We start with a nanobody of 115 residues that has no settled way of sitting on its target, the cell division protein ZapA from Minwuia. Every structure and every change in binding here comes from a computer model judging predicted interfaces, and none is measured.

Here is the target sequence: MPHVTVSINGRDHVIGCGEGEEDRVRQLAAFVDKRATELVDGGMKVPDARLMMMTALMIADELATAYEELDAARAGGGSDGEANDGRAREIADRLEALAERMESFSSTG

And here is the starting nanobody: QVQLQESGGGLVQAGGSLRLSCAVSGITISRAINYWYRQAPGKQRELVAIILPAGVTFYADSAKGRFTISRDNTKNTVYLQMDNLKPEDTAVYYCNAEYGGVNYWGQGTQVTVSS

Computed backbone of the complex, before any changes:
Amino acid sequence: MPHVTVSINGRDHVIGCGEGEEDRVRQLAAFVDKRATELVDGGMKVPDARLMMMTALMIADELATAYEELDAARAGGGSDGEANDGRAREIADRLEALAERMESFSSTG
Amino acid sequence: QVQLQESGGGLVQAGGSLRLSCAVSGITISRAINYWYRQAPGKQRELVAIILPAGVTFYADSAKGRFTISRDNTKNTVYLQMDNLKPEDTAVYYCNAEYGGVNYWGQGTQVTVSS
Repeated sequence: MPHVTVSINGRDHVIGCGEGEEDRVRQLAAFVDKRATELVDGGMKVPDARLMMMTALMIADELATAYEELDAARAGGGSDGEANDGRAREIADRLEALAERMESFSSTG
Repeated sequence: QVQLQESGGGLVQAGGSLRLSCAVSGITISRAINYWYRQAPGKQRELVAIILPAGVTFYADSAKGRFTISRDNTKNTVYLQMDNLKPEDTAVYYCNAEYGGVNYWGQGTQVTVSS
């Protein structure tokens, strides 16, 4: 089983993953790290567990918003939202892939 | 085209208050992550406050208890209420909206707090 080392908020984590999934795990970790780092760089002085909870809430809110926008785009199809629909589709695709990965991880773990 | 325009900056005495506004066009702020940042002379830009689509807020330690981020979705405008201002709050304040993985920046508004 391959392993990758990822850094989140300046701490290394060794994570086992599926063969050929190493780059994907690095990309996911980089996304989490970006959110956590934004909070820390803003001067948040919170314990790591709270920082990770805040980070997870930001990501979950983005996912929920992307699903709401996807539902709206499918139902409405309005001309005013065509440029926003394209961007919403890009985000929804990325977050849906993340959600599928999280569901798979949760099933195995 | 997405545009963010800050306003409400100016000169104020220590202990005073200012309310910054960020008028946003081209995206819906209730579906974005909205930030306030500031940059003092000779310092790196730092995060001040965040409001999530669900209305959850986070604050930097330097702003907690004195600053309040809020929004008016009907006016598509984000606010930063700054109370009990101190000289160290002197900076250019920037709003940022993150939508679709893209960050959109305003041009900034100067806040100067005199002692």

Residues are numbered straight along each chain, without any antibody scheme. Each trial is compared with the best design so far, which we call the parent.

Our first trial changes binder isoleucine 33 to asparagine, in CDR1. As far as predicted binding goes, the substitution is neutral. Neither the hydrophobic nor the polar side chain gives a reliable pose, so we have no contacts to compare, and the parent stays.

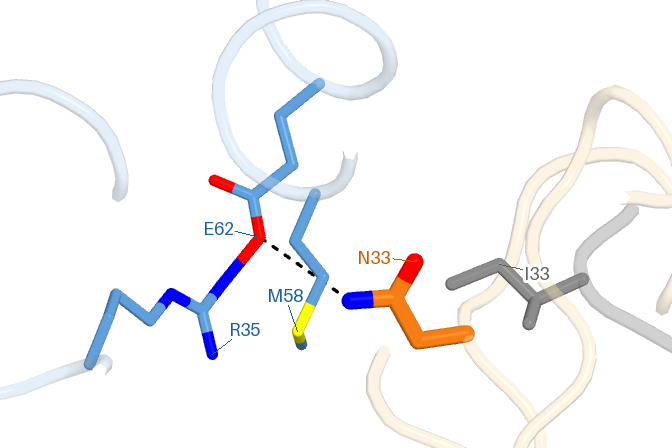
Isoleucine 33 to asparagine, with the old side chain gray, the new one orange, and target Arg35, Met58 and Glu62 blue. The close-ups each come from a single predicted structure, whose polar contacts are dashed; the description keeps to bonds found in a majority of the models.

Next come proline 53 to arginine in CDR2 and glycine 100 to arginine in CDR3. Next to the parent, this variant is predicted to bind better. A definite pose appears, in which binder Arg53 forms a salt bridge and a backbone hydrogen bond with target Asp61 and rests against Asp61, Glu62 and Thr65. Binder Arg100 only grazes target Glu90 and Arg94. A positive charge plausibly suits the acidic helix, though this trial cannot divide the credit. Both substitutions go forward.

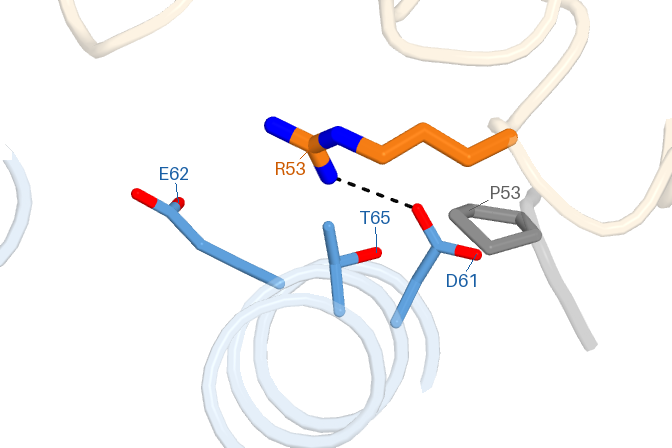
Proline 53 to arginine, with target Asp61, Glu62 and Thr65.

Now we change glutamate 98 to tyrosine, in CDR3. Owing to this substitution, the modelled complex weakens. A salt bridge to target Arg35 gives way to a hydrogen bond and packing, while binder Arg53 moves its salt bridge from target Asp61 to Glu68. The original charge pairs seem worth more than their replacements.

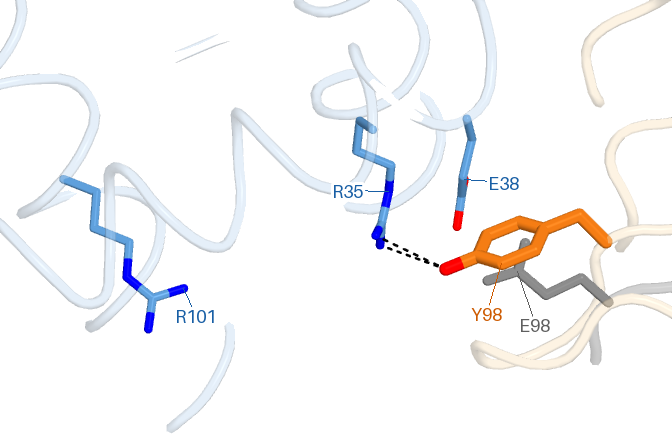
Glutamate 98 to tyrosine, with target Arg35, Glu38 and Arg101.

Back in CDR1, we take isoleucine 33 to tyrosine. If tested, it is expected to come out behind the parent. Isoleucine just brushes target Arg35, Met58 and Asp61, whereas tyrosine presses against them and hydrogen bonds to Asp61 and the Met58 backbone. But binder Ala54 loses its backbone hydrogen bond to target Asp61, so the larger ring may be disturbing CDR2.

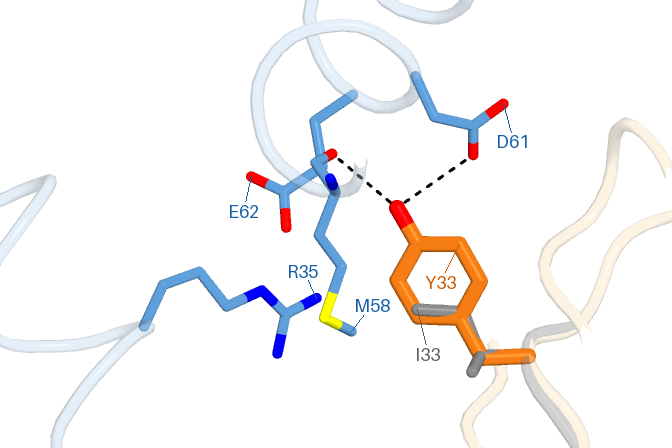
Isoleucine 33 to tyrosine, the old binder laid onto the new pose, with target Arg35, Met58, Asp61 and Glu62.

When we change tyrosine 59 to phenylalanine, in CDR2, predicted binding is about the same. Either ring makes only glancing contact with target Met44, which suggests the hydroxyl does little. We keep the tyrosine.

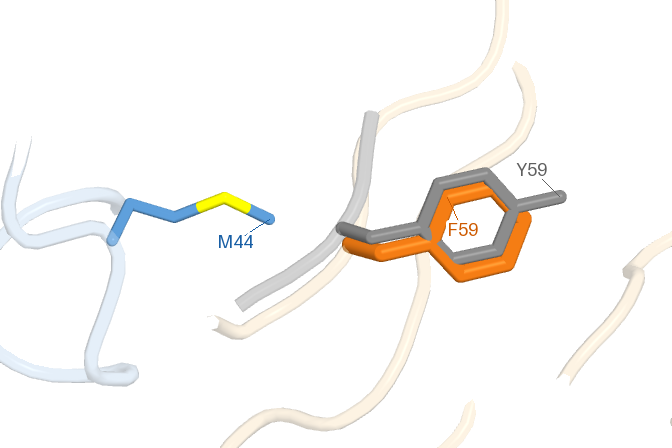
Tyrosine 59 to phenylalanine, with target Met44.

With tyrosine 35 to methionine, in CDR1, the computed interaction is disfavoured. The tyrosine only skims target Arg35 and Met58, yet with methionine the pose becomes uncertain. Such light contacts do not explain the loss.

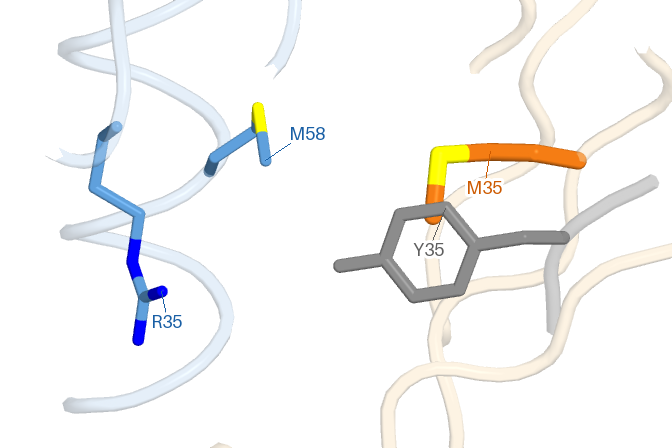
Tyrosine 35 to methionine, with target Arg35 and Met58.

The next trial pairs leucine 52 to glycine with phenylalanine 58 to tryptophan, both in CDR2. For predicted binding, the pair is strongly detrimental. In the parent, Leu52 lies against target Leu57, Met58 and Asp61, and binder Phe58 against target Met54 and Leu57. The variant has no dependable pose. Glycine removes a hydrophobic side chain and tryptophan adds bulk, and either could spoil the fit.

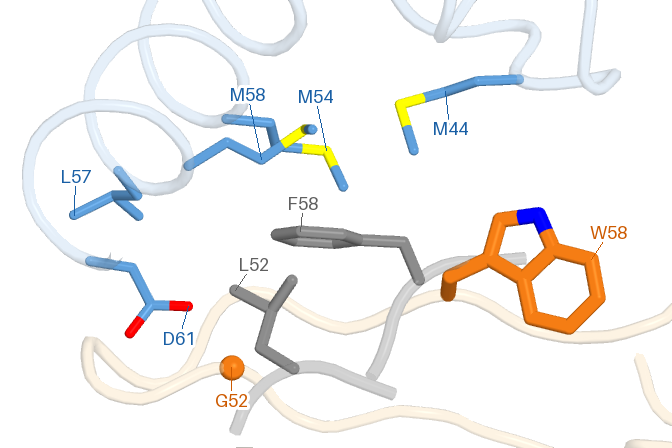
Leucine 52 to glycine and phenylalanine 58 to tryptophan, with target Met44, Met54, Leu57, Met58 and Asp61.

Then we try leucine 52 to methionine. Compared with the parent, this variant binds worse in the model. Methionine meets the same target residues, Leu57, Met58 and Asp61, so the contacts offer no explanation. Perhaps the branched, less flexible leucine fits this surface more closely.

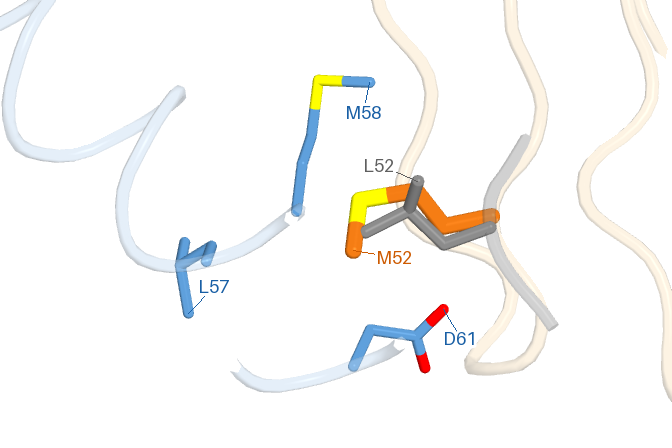
Leucine 52 to methionine, with target Leu57, Met58 and Asp61.

One position along, we change arginine 53 to tyrosine, and the predicted complex weakens as a result. Arginine holds target Asp61 and leans on Glu62 and Thr65, while the tyrosine variant cannot be placed with confidence. That suggests the positive charge helps anchor the nanobody.

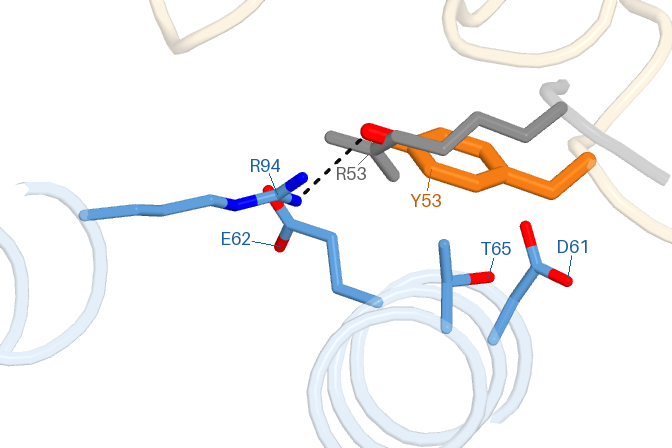
Arginine 53 to tyrosine, with target Asp61, Glu62, Thr65 and Arg94.

In CDR1, we combine isoleucine 33 to tyrosine with tyrosine 35 to tryptophan. By the prediction, this variant should fall behind the parent. Light contacts become fuller ones: binder Tyr33 packs against target Asp61 and Glu62 and hydrogen bonds to the helix backbone, and binder Trp35 lies on target Met58. However, binder Arg53 again trades its salt bridge with target Asp61 for one with Glu68, which may outweigh the added packing.

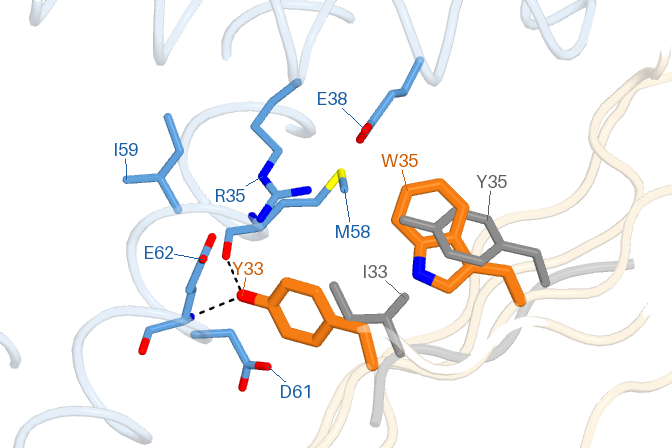
Isoleucine 33 to tyrosine and tyrosine 35 to tryptophan, with target residues including Met58, Asp61 and Glu62.

When tyrosine 35 to phenylalanine and arginine 100 to phenylalanine are introduced together, the modelled complex is weaker. Binder position 35 loses its faint hold on the target, and position 100 swaps a brush with target Glu90 and Arg94 for packing against Glu69. We cannot tell which substitution is responsible.

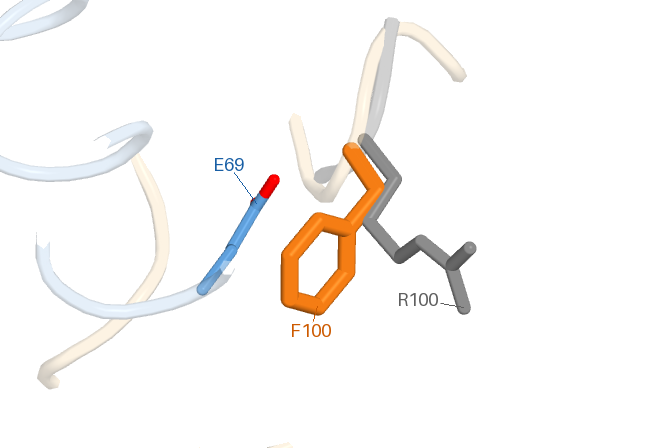
Arginine 100 to phenylalanine, the old binder laid onto the new pose, with target Glu69.

With glutamate 98 to proline, interaction with the target is expected to be disfavoured. The carboxylate that paired with target Arg35 is gone, and no clear pose remains. Proline may also strain the backbone, but the lost charge is what it shares with tyrosine here.

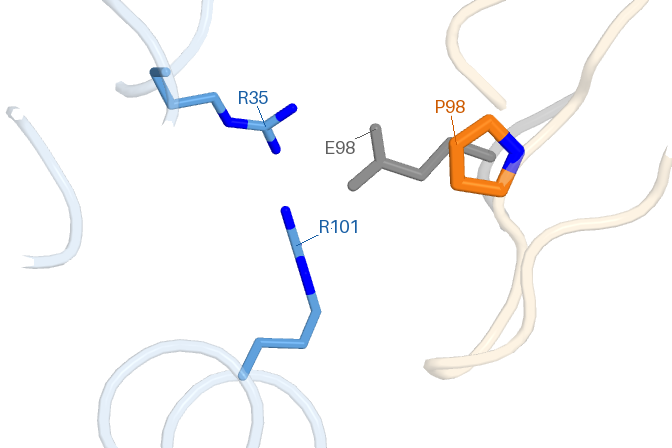
Glutamate 98 to proline, the variant laid onto the parent's pose, with target Arg35 and Arg101.

Returning to CDR2, we change alanine 54 to methionine. As far as computed binding goes, this is beneficial. The backbone hydrogen bond to target Asp61 survives, and the longer side chain now packs against that residue too, apparently adding contact without upsetting its neighbours. This variant becomes the parent.

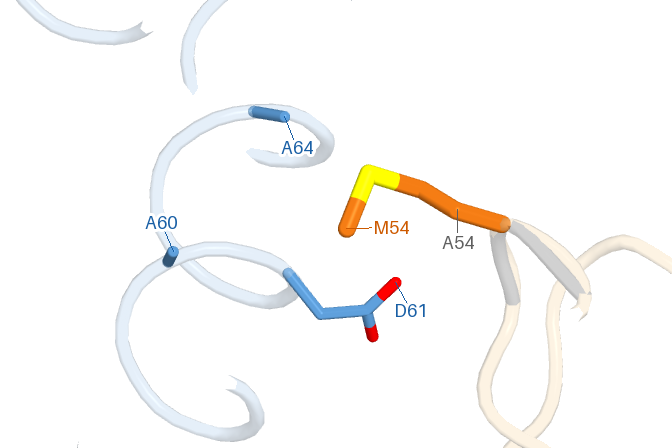
Alanine 54 to methionine, the old binder laid onto the new pose, with target Ala60, Asp61 and Ala64.

Also in CDR2, we take phenylalanine 58 to leucine. Next to the parent, this variant is predicted to bind far better. The ring touched target Met53, Met54 and Leu57, and leucine keeps only Met54. Elsewhere, framework Leu47 gains a backbone-to-backbone hydrogen bond with target Gly43, which binder Glu46 stops packing against. The binder's own Met54 shifts its packing from target Asp61 to Thr65 and Glu68. The smaller side chain may let the whole nanobody seat itself better, and we carry it forward.

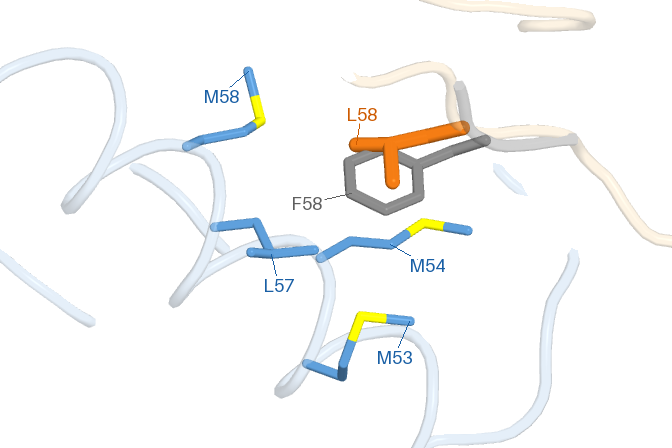
Phenylalanine 58 to leucine, with target Met53, Met54, Leu57 and Met58.

On this parent we try isoleucine 33 to valine with tyrosine 59 to asparagine. Owing to the pair, the computed complex weakens. Binder position 33 no longer brushes target Arg35 and Met58, and position 59 no longer reaches target Arg50. Binder Arg31 also comes near the like charge of target Arg87. Lost contact or repulsion could be the cause, and neither substitution is kept.

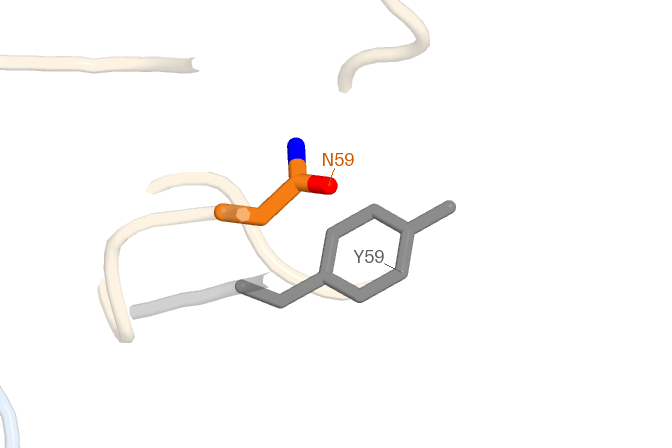
Tyrosine 59 to asparagine, with no target residue near enough to draw.

We revisit arginine 53 to tyrosine in this new setting. If tested, it is predicted to trail the parent. This time the pose holds, and tyrosine keeps the backbone hydrogen bond to target Asp61 while lying against Asp61, Glu62 and Thr65. But the salt bridge is lost, as is the packing of binder Leu52 against target Leu57. Again the charge seems to matter, and arginine stays.

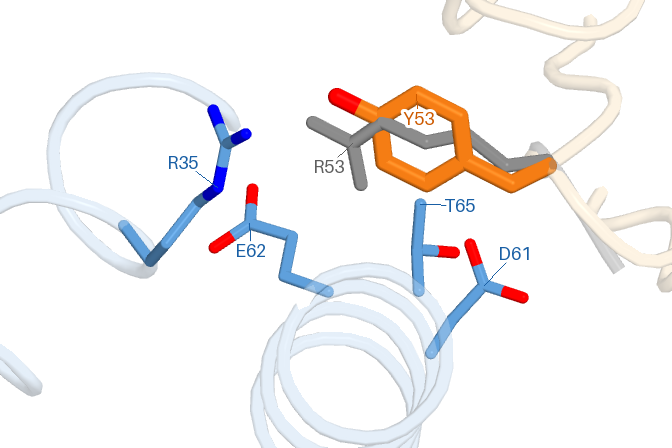
Arginine 53 to tyrosine, with target Arg35, Asp61, Glu62 and Thr65.

The best design overall therefore carries proline 53 to arginine, alanine 54 to methionine, phenylalanine 58 to leucine and glycine 100 to arginine. Its interface is modelled with confidence, and its predicted binding is far better than the start's.

Here is its sequence: QVQLQESGGGLVQAGGSLRLSCAVSGITISRAINYWYRQAPGKQRELVAIILRMGVTLYADSAKGRFTISRDNTKNTVYLQMDNLKPEDTAVYYCNAEYRGVNYWGQGTQVTVSS

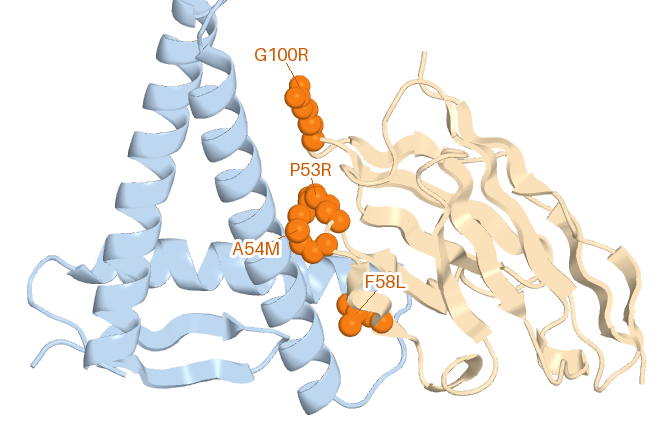
The whole final complex, with the target pale blue, the binder pale orange, and side chains that differ from the start as orange spheres.

So what does ZapA want from a binder? The predictions favour a CDR2 that grips the helix around target Asp61, with a branched hydrophobic leucine at binder position 52, a positive arginine at 53, a long methionine at 54, and leucine over phenylalanine at 58. In CDR3 they favour a negative glutamate at 98, facing target Arg35, while the contribution of binder Arg100 remains unclear.

The framework completes the modelled interface. Binder Tyr37 and Leu47, helped by Ile50 of CDR2, hold the target loop from Gly42 to Met44. The binder's own Asp61 pairs its backbone with target Lys45 and forms a salt bridge with target Arg50.

The predictions argue against removing the charges at binder positions 53 and 98, putting a bulky tyrosine at 33, or replacing Leu52 or Tyr35. Here they tend to reward added packing when the salt bridges and backbone hydrogen bonds already in place survive it.